A protein surface crowded with charges sets its partner an awkward problem: burying those charges strips them of water, and the partner must offer something in return. This site on the circadian clock protein KaiB mixes acidic and basic side chains with a few aliphatic ones, spread over helices, strands and loops. The binder is a nanobody, numbered sequentially along its chain rather than by an antibody scheme. Every structure and every effect on binding described here comes from computation, not experiment.

KaiB sequence: MTADALSLRLYVAGDGPNSREAIANLEAIRRDYLAVPCEVEIIDVFETPQRALEEGVLLTPMLVVERAGSREMIVGSLSEPGRVLARIGLGRGAGP

Starting nanobody: QVQLQESGGGLVQPGGSLRLSCAASGDIRSFYSLGWYRQSPGKQRELVATIYGEITTNHVYSVKGRFTISRENAKNAWYLQMNSLKPEDTGVYYCHARDRDRVDSWGQGTQVTVSS

In the starting model, the binder's CDR2 lies across KaiB's Leu26, Val40 and Ile42. Its CDR1 and CDR3 meet the target loop bearing Asp15, while framework Lys64 pairs with KaiB's Glu39.

## Leucine at 100

The first variant, p.Arg100Leu, is predicted to bind much more weakly than the starting design. Arg100 of CDR3 sits near KaiB's Arg20, so leucine might seem to relieve a repulsion. Yet the variant cannot be placed reliably on the target, leaving no contacts to explain the loss.

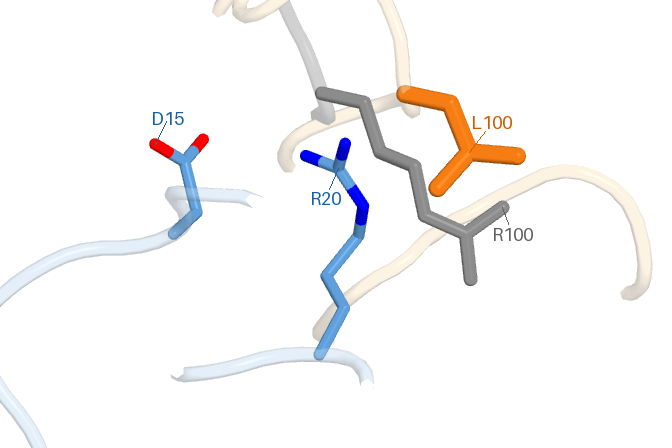
The p.Arg100Leu substitution near KaiB's Asp15 and Arg20, with the old side chain gray, the new one orange and target residues blue. Throughout, dashed lines are the polar contacts of just the one model drawn; the text follows the consensus of the predictions, so the two can differ.

## Arginine at 33

With p.Ser33Arg, the nanobody is predicted to bind more tightly. Ser33 of CDR1 only grazes KaiB's Glu47, whereas arginine lies against it and forms a salt bridge, a plausible source of the gain. The binder's Tyr32 also trades hydrogen bonds with target Gly14 and Asp44 for one with Asp15, and its Tyr52 shifts from Asp44 toward Ile23. This variant becomes the current lead.

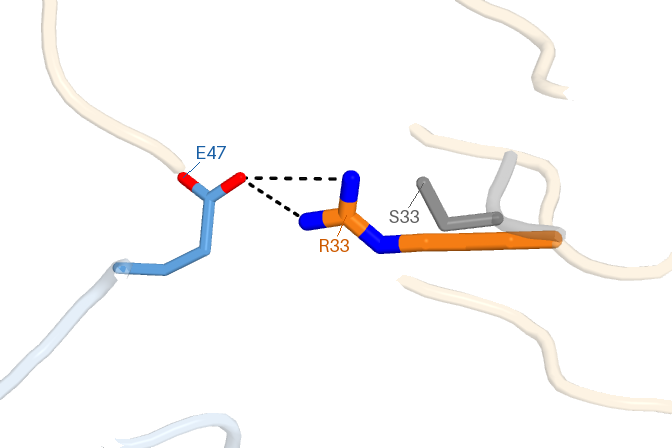
The p.Ser33Arg substitution beside KaiB's Glu47.

## Threonine at 52

Predicted binding is much weaker with p.Tyr52Thr than in the current lead. Tyr52 of CDR2 rests against KaiB's Ile23 and Ile42. Threonine still touches both, but probably covers them less fully. Elsewhere, the binder's Tyr61 leaves target Arg51, and Arg100 loses a backbone hydrogen bond to target Arg20.

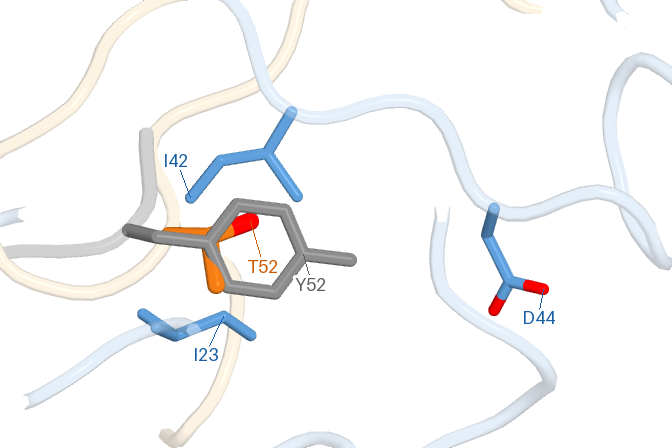
The p.Tyr52Thr substitution among KaiB's Ile23, Ile42 and Asp44.

## Phenylalanine at 52, tyrosine at 57

The double variant p.Tyr52Phe/p.Thr57Tyr is expected to bind far more weakly. It removes the hydroxyl of Tyr52 and puts a bulky ring in place of CDR2's Thr57, which touches KaiB's Glu41 and hydrogen-bonds to the Ile42 backbone. No dependable binding geometry emerges, and the two effects cannot be separated.

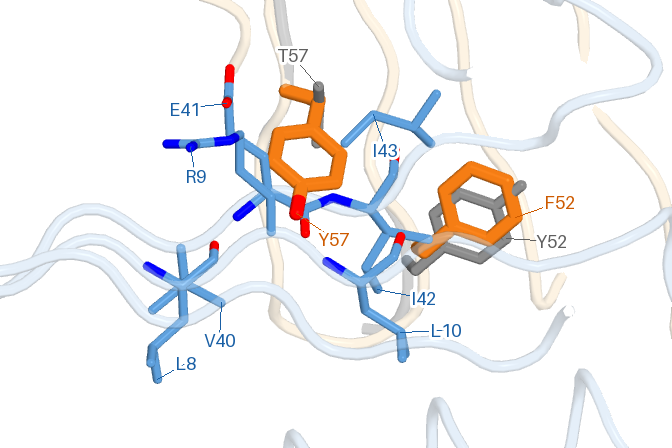
The p.Tyr52Phe/p.Thr57Tyr variant laid onto the earlier design's pose, near KaiB's Leu8 to Leu10 and Val40 to Ile43.

## Isoleucine at 32, tryptophan at 53

Combining p.Tyr32Ile/p.Gly53Trp gives much weaker predicted binding. In CDR1, isoleucine stays against KaiB's Asp15 but cannot make tyrosine's hydrogen bond. In CDR2, tryptophan presses on target Glu27, which glycine scarcely reaches. Either the lost bond or the added bulk could be responsible.

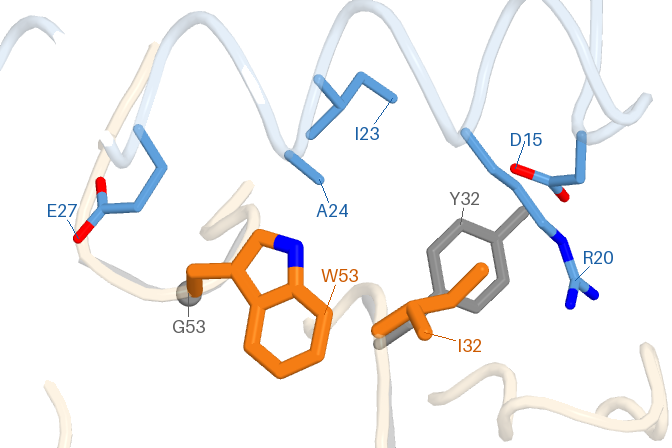
The p.Tyr32Ile/p.Gly53Trp substitutions near KaiB's Asp15, Arg20, Ile23 and Glu27.

## Glycine at 102

The p.Arg102Gly variant is predicted to bind much more weakly. Arg102 of CDR3 lies along KaiB's Asp15 and forms a salt bridge with it, despite the nearby positive charge of target Arg20. Glycine offers neither charge nor side-chain surface and may loosen the loop, although the modelled complex is too uncertain to confirm this.

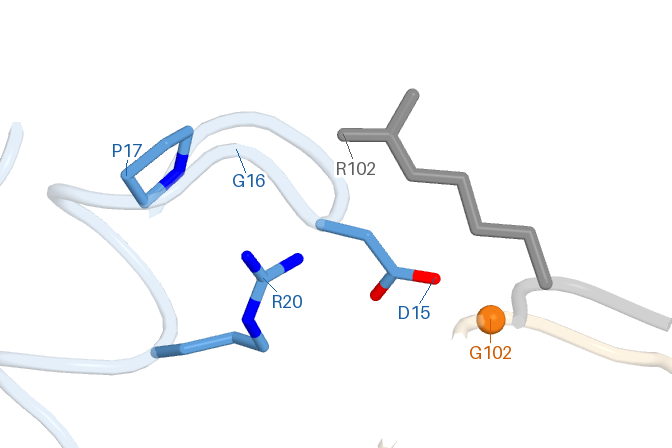
The p.Arg102Gly substitution near KaiB's Asp15, Pro17 and Arg20.

## Isoleucine at 57

A large drop in predicted binding follows p.Thr57Ile. Isoleucine keeps threonine's branched shape but is larger and has no hydroxyl to offer the backbone of KaiB's Ile42. The variant has no trustworthy placement, so the need for a small polar side chain here is an inference.

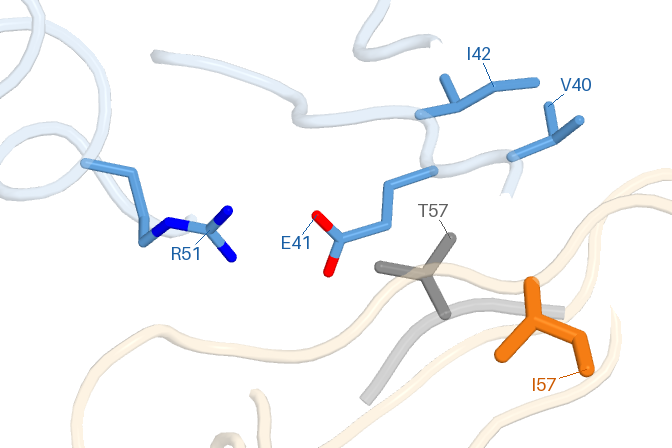
The p.Thr57Ile substitution near KaiB's Glu41, Ile42 and Arg51.

## Isoleucine at 50

With p.Thr50Ile, the nanobody is predicted to bind far more weakly. Thr50 of CDR2 just brushes KaiB's Ile42, and isoleucine makes no lasting target contact. The binder's Lys64 loses its salt bridge with target Glu39 and lies near the like-charged Arg51, suggesting that the larger side chain disturbs the fit indirectly.

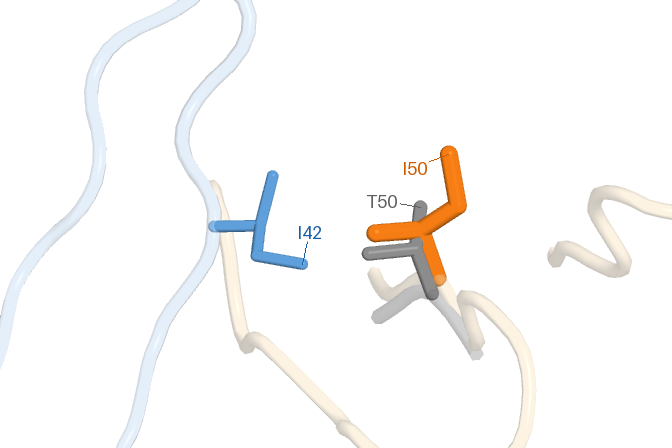
The p.Thr50Ile substitution near KaiB's Ile42.

## Arginine at 57, glycine at 100

The pair p.Thr57Arg/p.Arg100Gly is expected to bind much more weakly. It replaces the threonine bonded to KaiB's Ile42 backbone and the arginine whose own backbone bonds to target Arg20. The model settles on no credible arrangement, and neither substitution can be singled out.

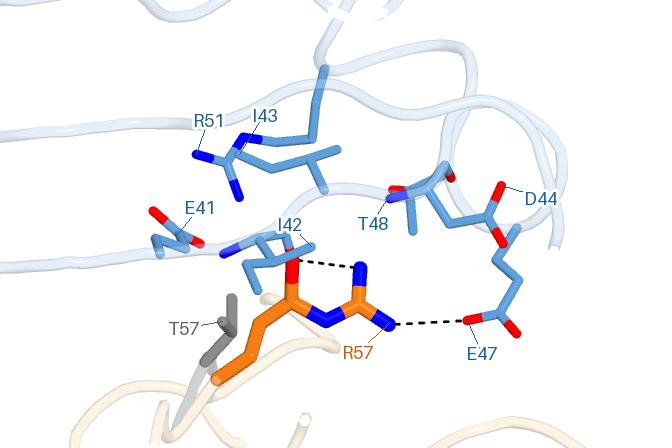
The p.Thr57Arg substitution near KaiB's Glu41, Ile42, Asp44 and Glu47.

## Arginine at 52

For p.Tyr52Arg, predicted binding is far weaker. Although KaiB's Asp44 and Glu47 are nearby, the tyrosine's packing partners are the nonpolar Ile23 and Ile42. The new geometry is unresolved, but taken with the threonine variant, the result suggests that this patch prefers a broad, uncharged ring.

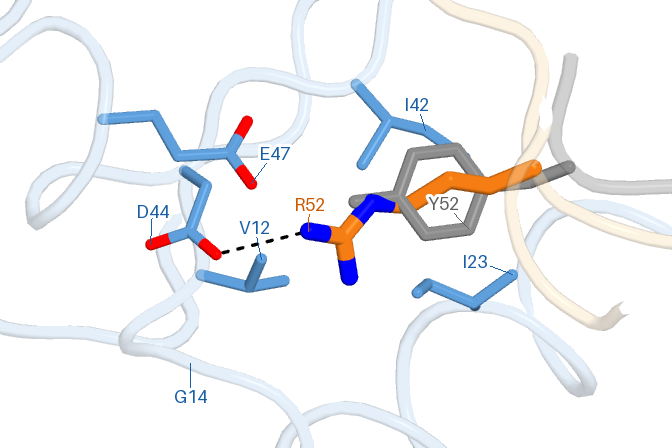
The p.Tyr52Arg substitution near KaiB's Ile23, Ile42, Asp44 and Glu47.

## Phenylalanine at 32, lysine at 98

The variant p.Tyr32Phe/p.Arg98Lys is predicted to bind more tightly. Phenylalanine gives up the hydrogen bond to KaiB's Asp15 but stays against that residue and extends its contact to Arg20 and Ile23. In CDR3, lysine settles against Asp15, which arginine only skims. The binder's Tyr61 loses contact with target Arg51.

Closer packing may account for the gain, though neither substitution is tested alone. Both are carried forward in the current lead.

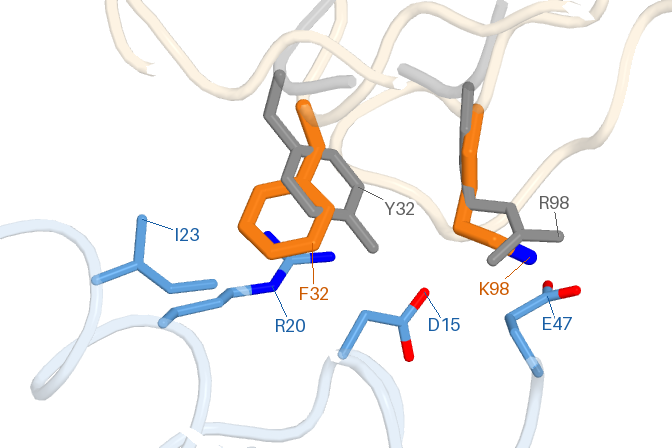
The p.Tyr32Phe/p.Arg98Lys substitutions near KaiB's Asp15, Arg20, Ile23 and Glu47.

## Glycine at 56, glutamate at 101

Together, p.Thr56Gly/p.Asp101Glu make predicted binding much weaker. Position 56 of CDR2 remains marginal to KaiB's Val40, and position 101 of CDR3 loses its faint contact with target Arg20. The binder's Thr57 gains a backbone-to-backbone hydrogen bond with target Ile42 but leaves Glu41, while its Ile55 withdraws from both. Glycine may let CDR2 rearrange, but the glutamate could also contribute.

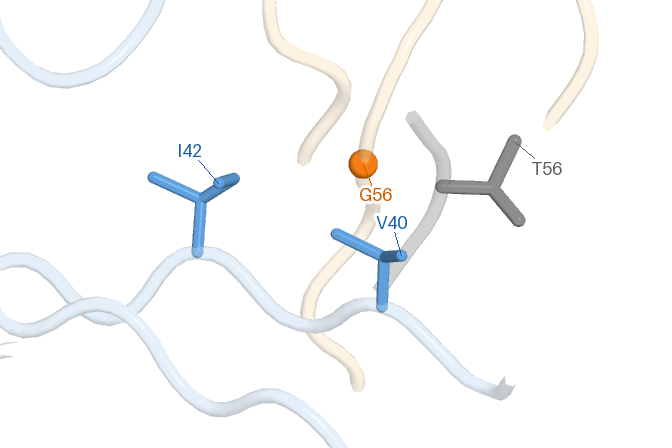
The p.Thr56Gly substitution near KaiB's Val40 and Ile42.

## Proline at 56

Predicted binding is essentially unchanged by p.Thr56Pro, which is not retained. Like threonine, proline hardly meets KaiB's Val40, so the threonine hydroxyl appears dispensable. The binder's Ile55 gains contact with target Arg30, while Lys98 loses its contact with target Asp15.

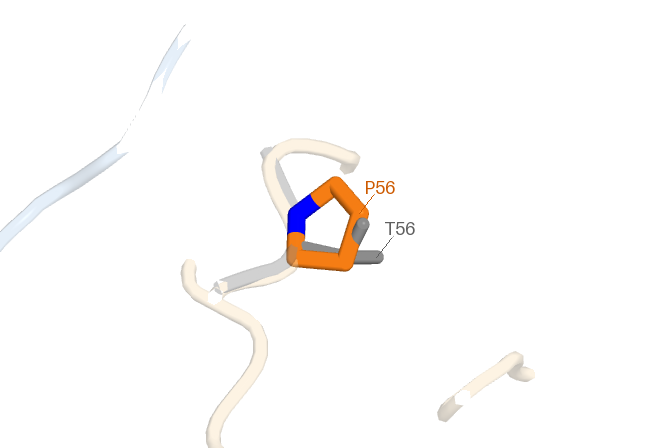
The p.Thr56Pro substitution, with no target residue close enough to be drawn.

## Serine at 33

The reversion p.Arg33Ser is predicted to bind much more weakly. Serine keeps no stable contact with the target, and the salt bridge with KaiB's Glu47 disappears. The binder's Leu47 and His59 also part from target Glu47 and Thr48, respectively. Arginine thus seems to hold this side of the interface together.

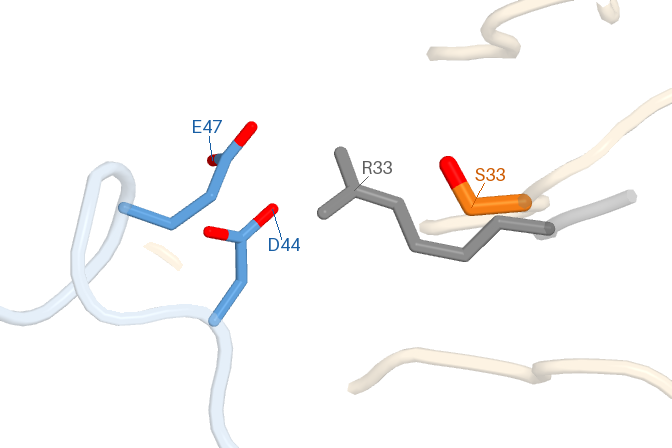
The p.Arg33Ser substitution near KaiB's Asp44 and Glu47.

## Glutamine at 53

With p.Gly53Gln, the nanobody is expected to bind more weakly. Glutamine makes as little contact with KaiB's Glu27 as glycine does, while the binder's Glu54 now lies against that like-charged residue. This approach may be unfavorable, or the loop may need glycine's backbone freedom.

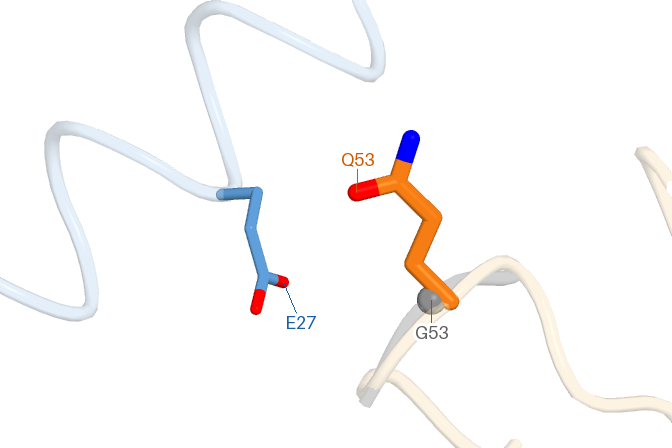
The p.Gly53Gln substitution beside KaiB's Glu27.

## Proline at 53, tryptophan at 100

Far weaker binding is predicted for p.Gly53Pro/p.Arg100Trp. Proline constrains the CDR2 backbone near KaiB's Glu27, and tryptophan adds a large ring near target Arg20. With no reliable model of the complex, the cause stays open, though none of the variants lacking Gly53 fares well.

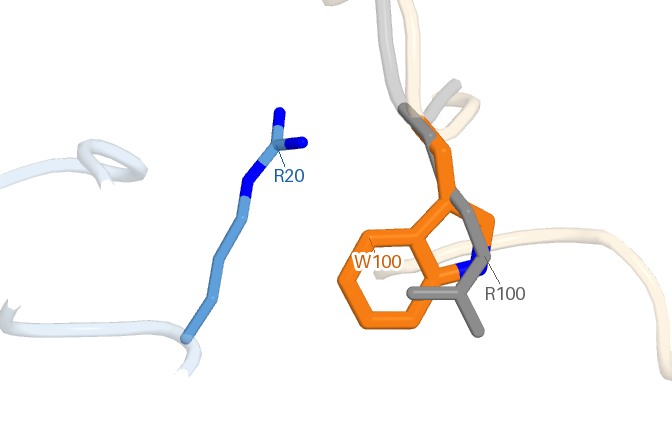
The p.Arg100Trp substitution beside KaiB's Arg20.

## Tyrosine at 100

The p.Arg100Tyr variant is predicted to bind about as tightly as the current lead, which stays in place. Tyrosine preserves the hydrogen bond from the binder's backbone to KaiB's Arg20, so a positive charge seems unnecessary here. The contacts do not explain why leucine, tried in an earlier background, fares so differently.

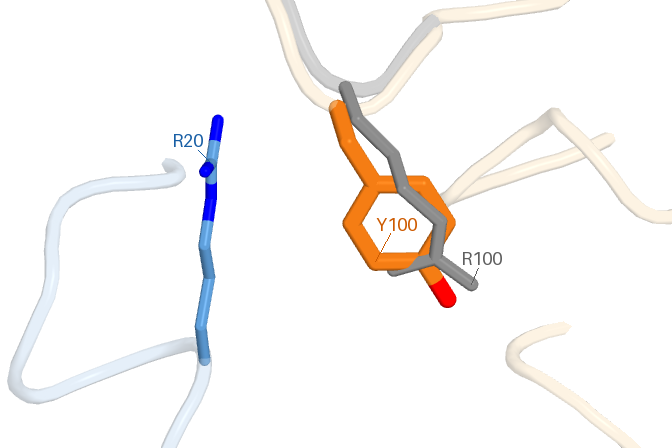
The p.Arg100Tyr substitution beside KaiB's Arg20.

## Serine at 29

With p.Arg29Ser, the nanobody is predicted to bind more tightly, and the substitution is kept. Neither side chain at this CDR1 position makes a persistent target contact. Elsewhere, the binder's His59 leaves target Thr48, and Arg100 loses its backbone bond to target Arg20. These changes do not account for the gain, which may reflect loop shape or overall charge.

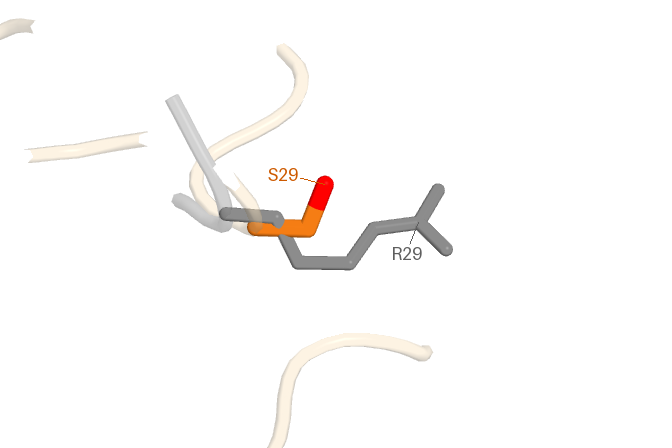
The p.Arg29Ser substitution, with no target residue close enough to be drawn.

## What the site asks of a binder

The best design overall is p.Arg29Ser/p.Tyr32Phe/p.Ser33Arg/p.Arg98Lys. It is predicted to bind much more tightly than the starting nanobody, and its interface is modelled with confidence.

Final nanobody: QVQLQESGGGLVQPGGSLRLSCAASGDISSFFRLGWYRQSPGKQRELVATIYGEITTNHVYSVKGRFTISRENAKNAWYLQMNSLKPEDTGVYYCHAKDRDRVDSWGQGTQVTVSS

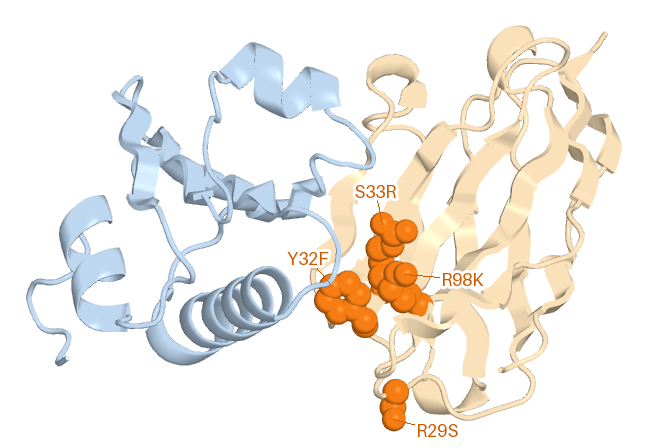
The final complex, with KaiB pale blue, the nanobody pale orange and side chains that differ from the start as orange spheres.

The predictions favor nonpolar packing flanked by positive charges that meet KaiB's carboxylates. The binder's Phe32 covers target Asp15, Arg20 and Ile23, and Tyr52 spans Ile23 and Ile42. Its aliphatic Ile55, never varied here, lies across target Leu26, Glu27, Arg30, Val40 and Ile42.

Among the charges, Arg33 has the clearest support. It pairs with KaiB's Glu47, which the binder's framework Tyr37 and Leu47 also engage. Lys98 forms a salt bridge with target Asp15, Arg102 rests against the same residue, and Lys64 pairs with target Glu39.

In CDR2, the predictions favor keeping glycine at 53 and threonine at 50 and 57, the last bonded to KaiB's Ile42 backbone. Away from the contact surface, they prefer serine to arginine at 29. They disfavor replacing Tyr52 with a small or charged residue, stripping the long basic side chain from 33 or 102, placing leucine at 100, and adding bulk at 50, 53 or 57.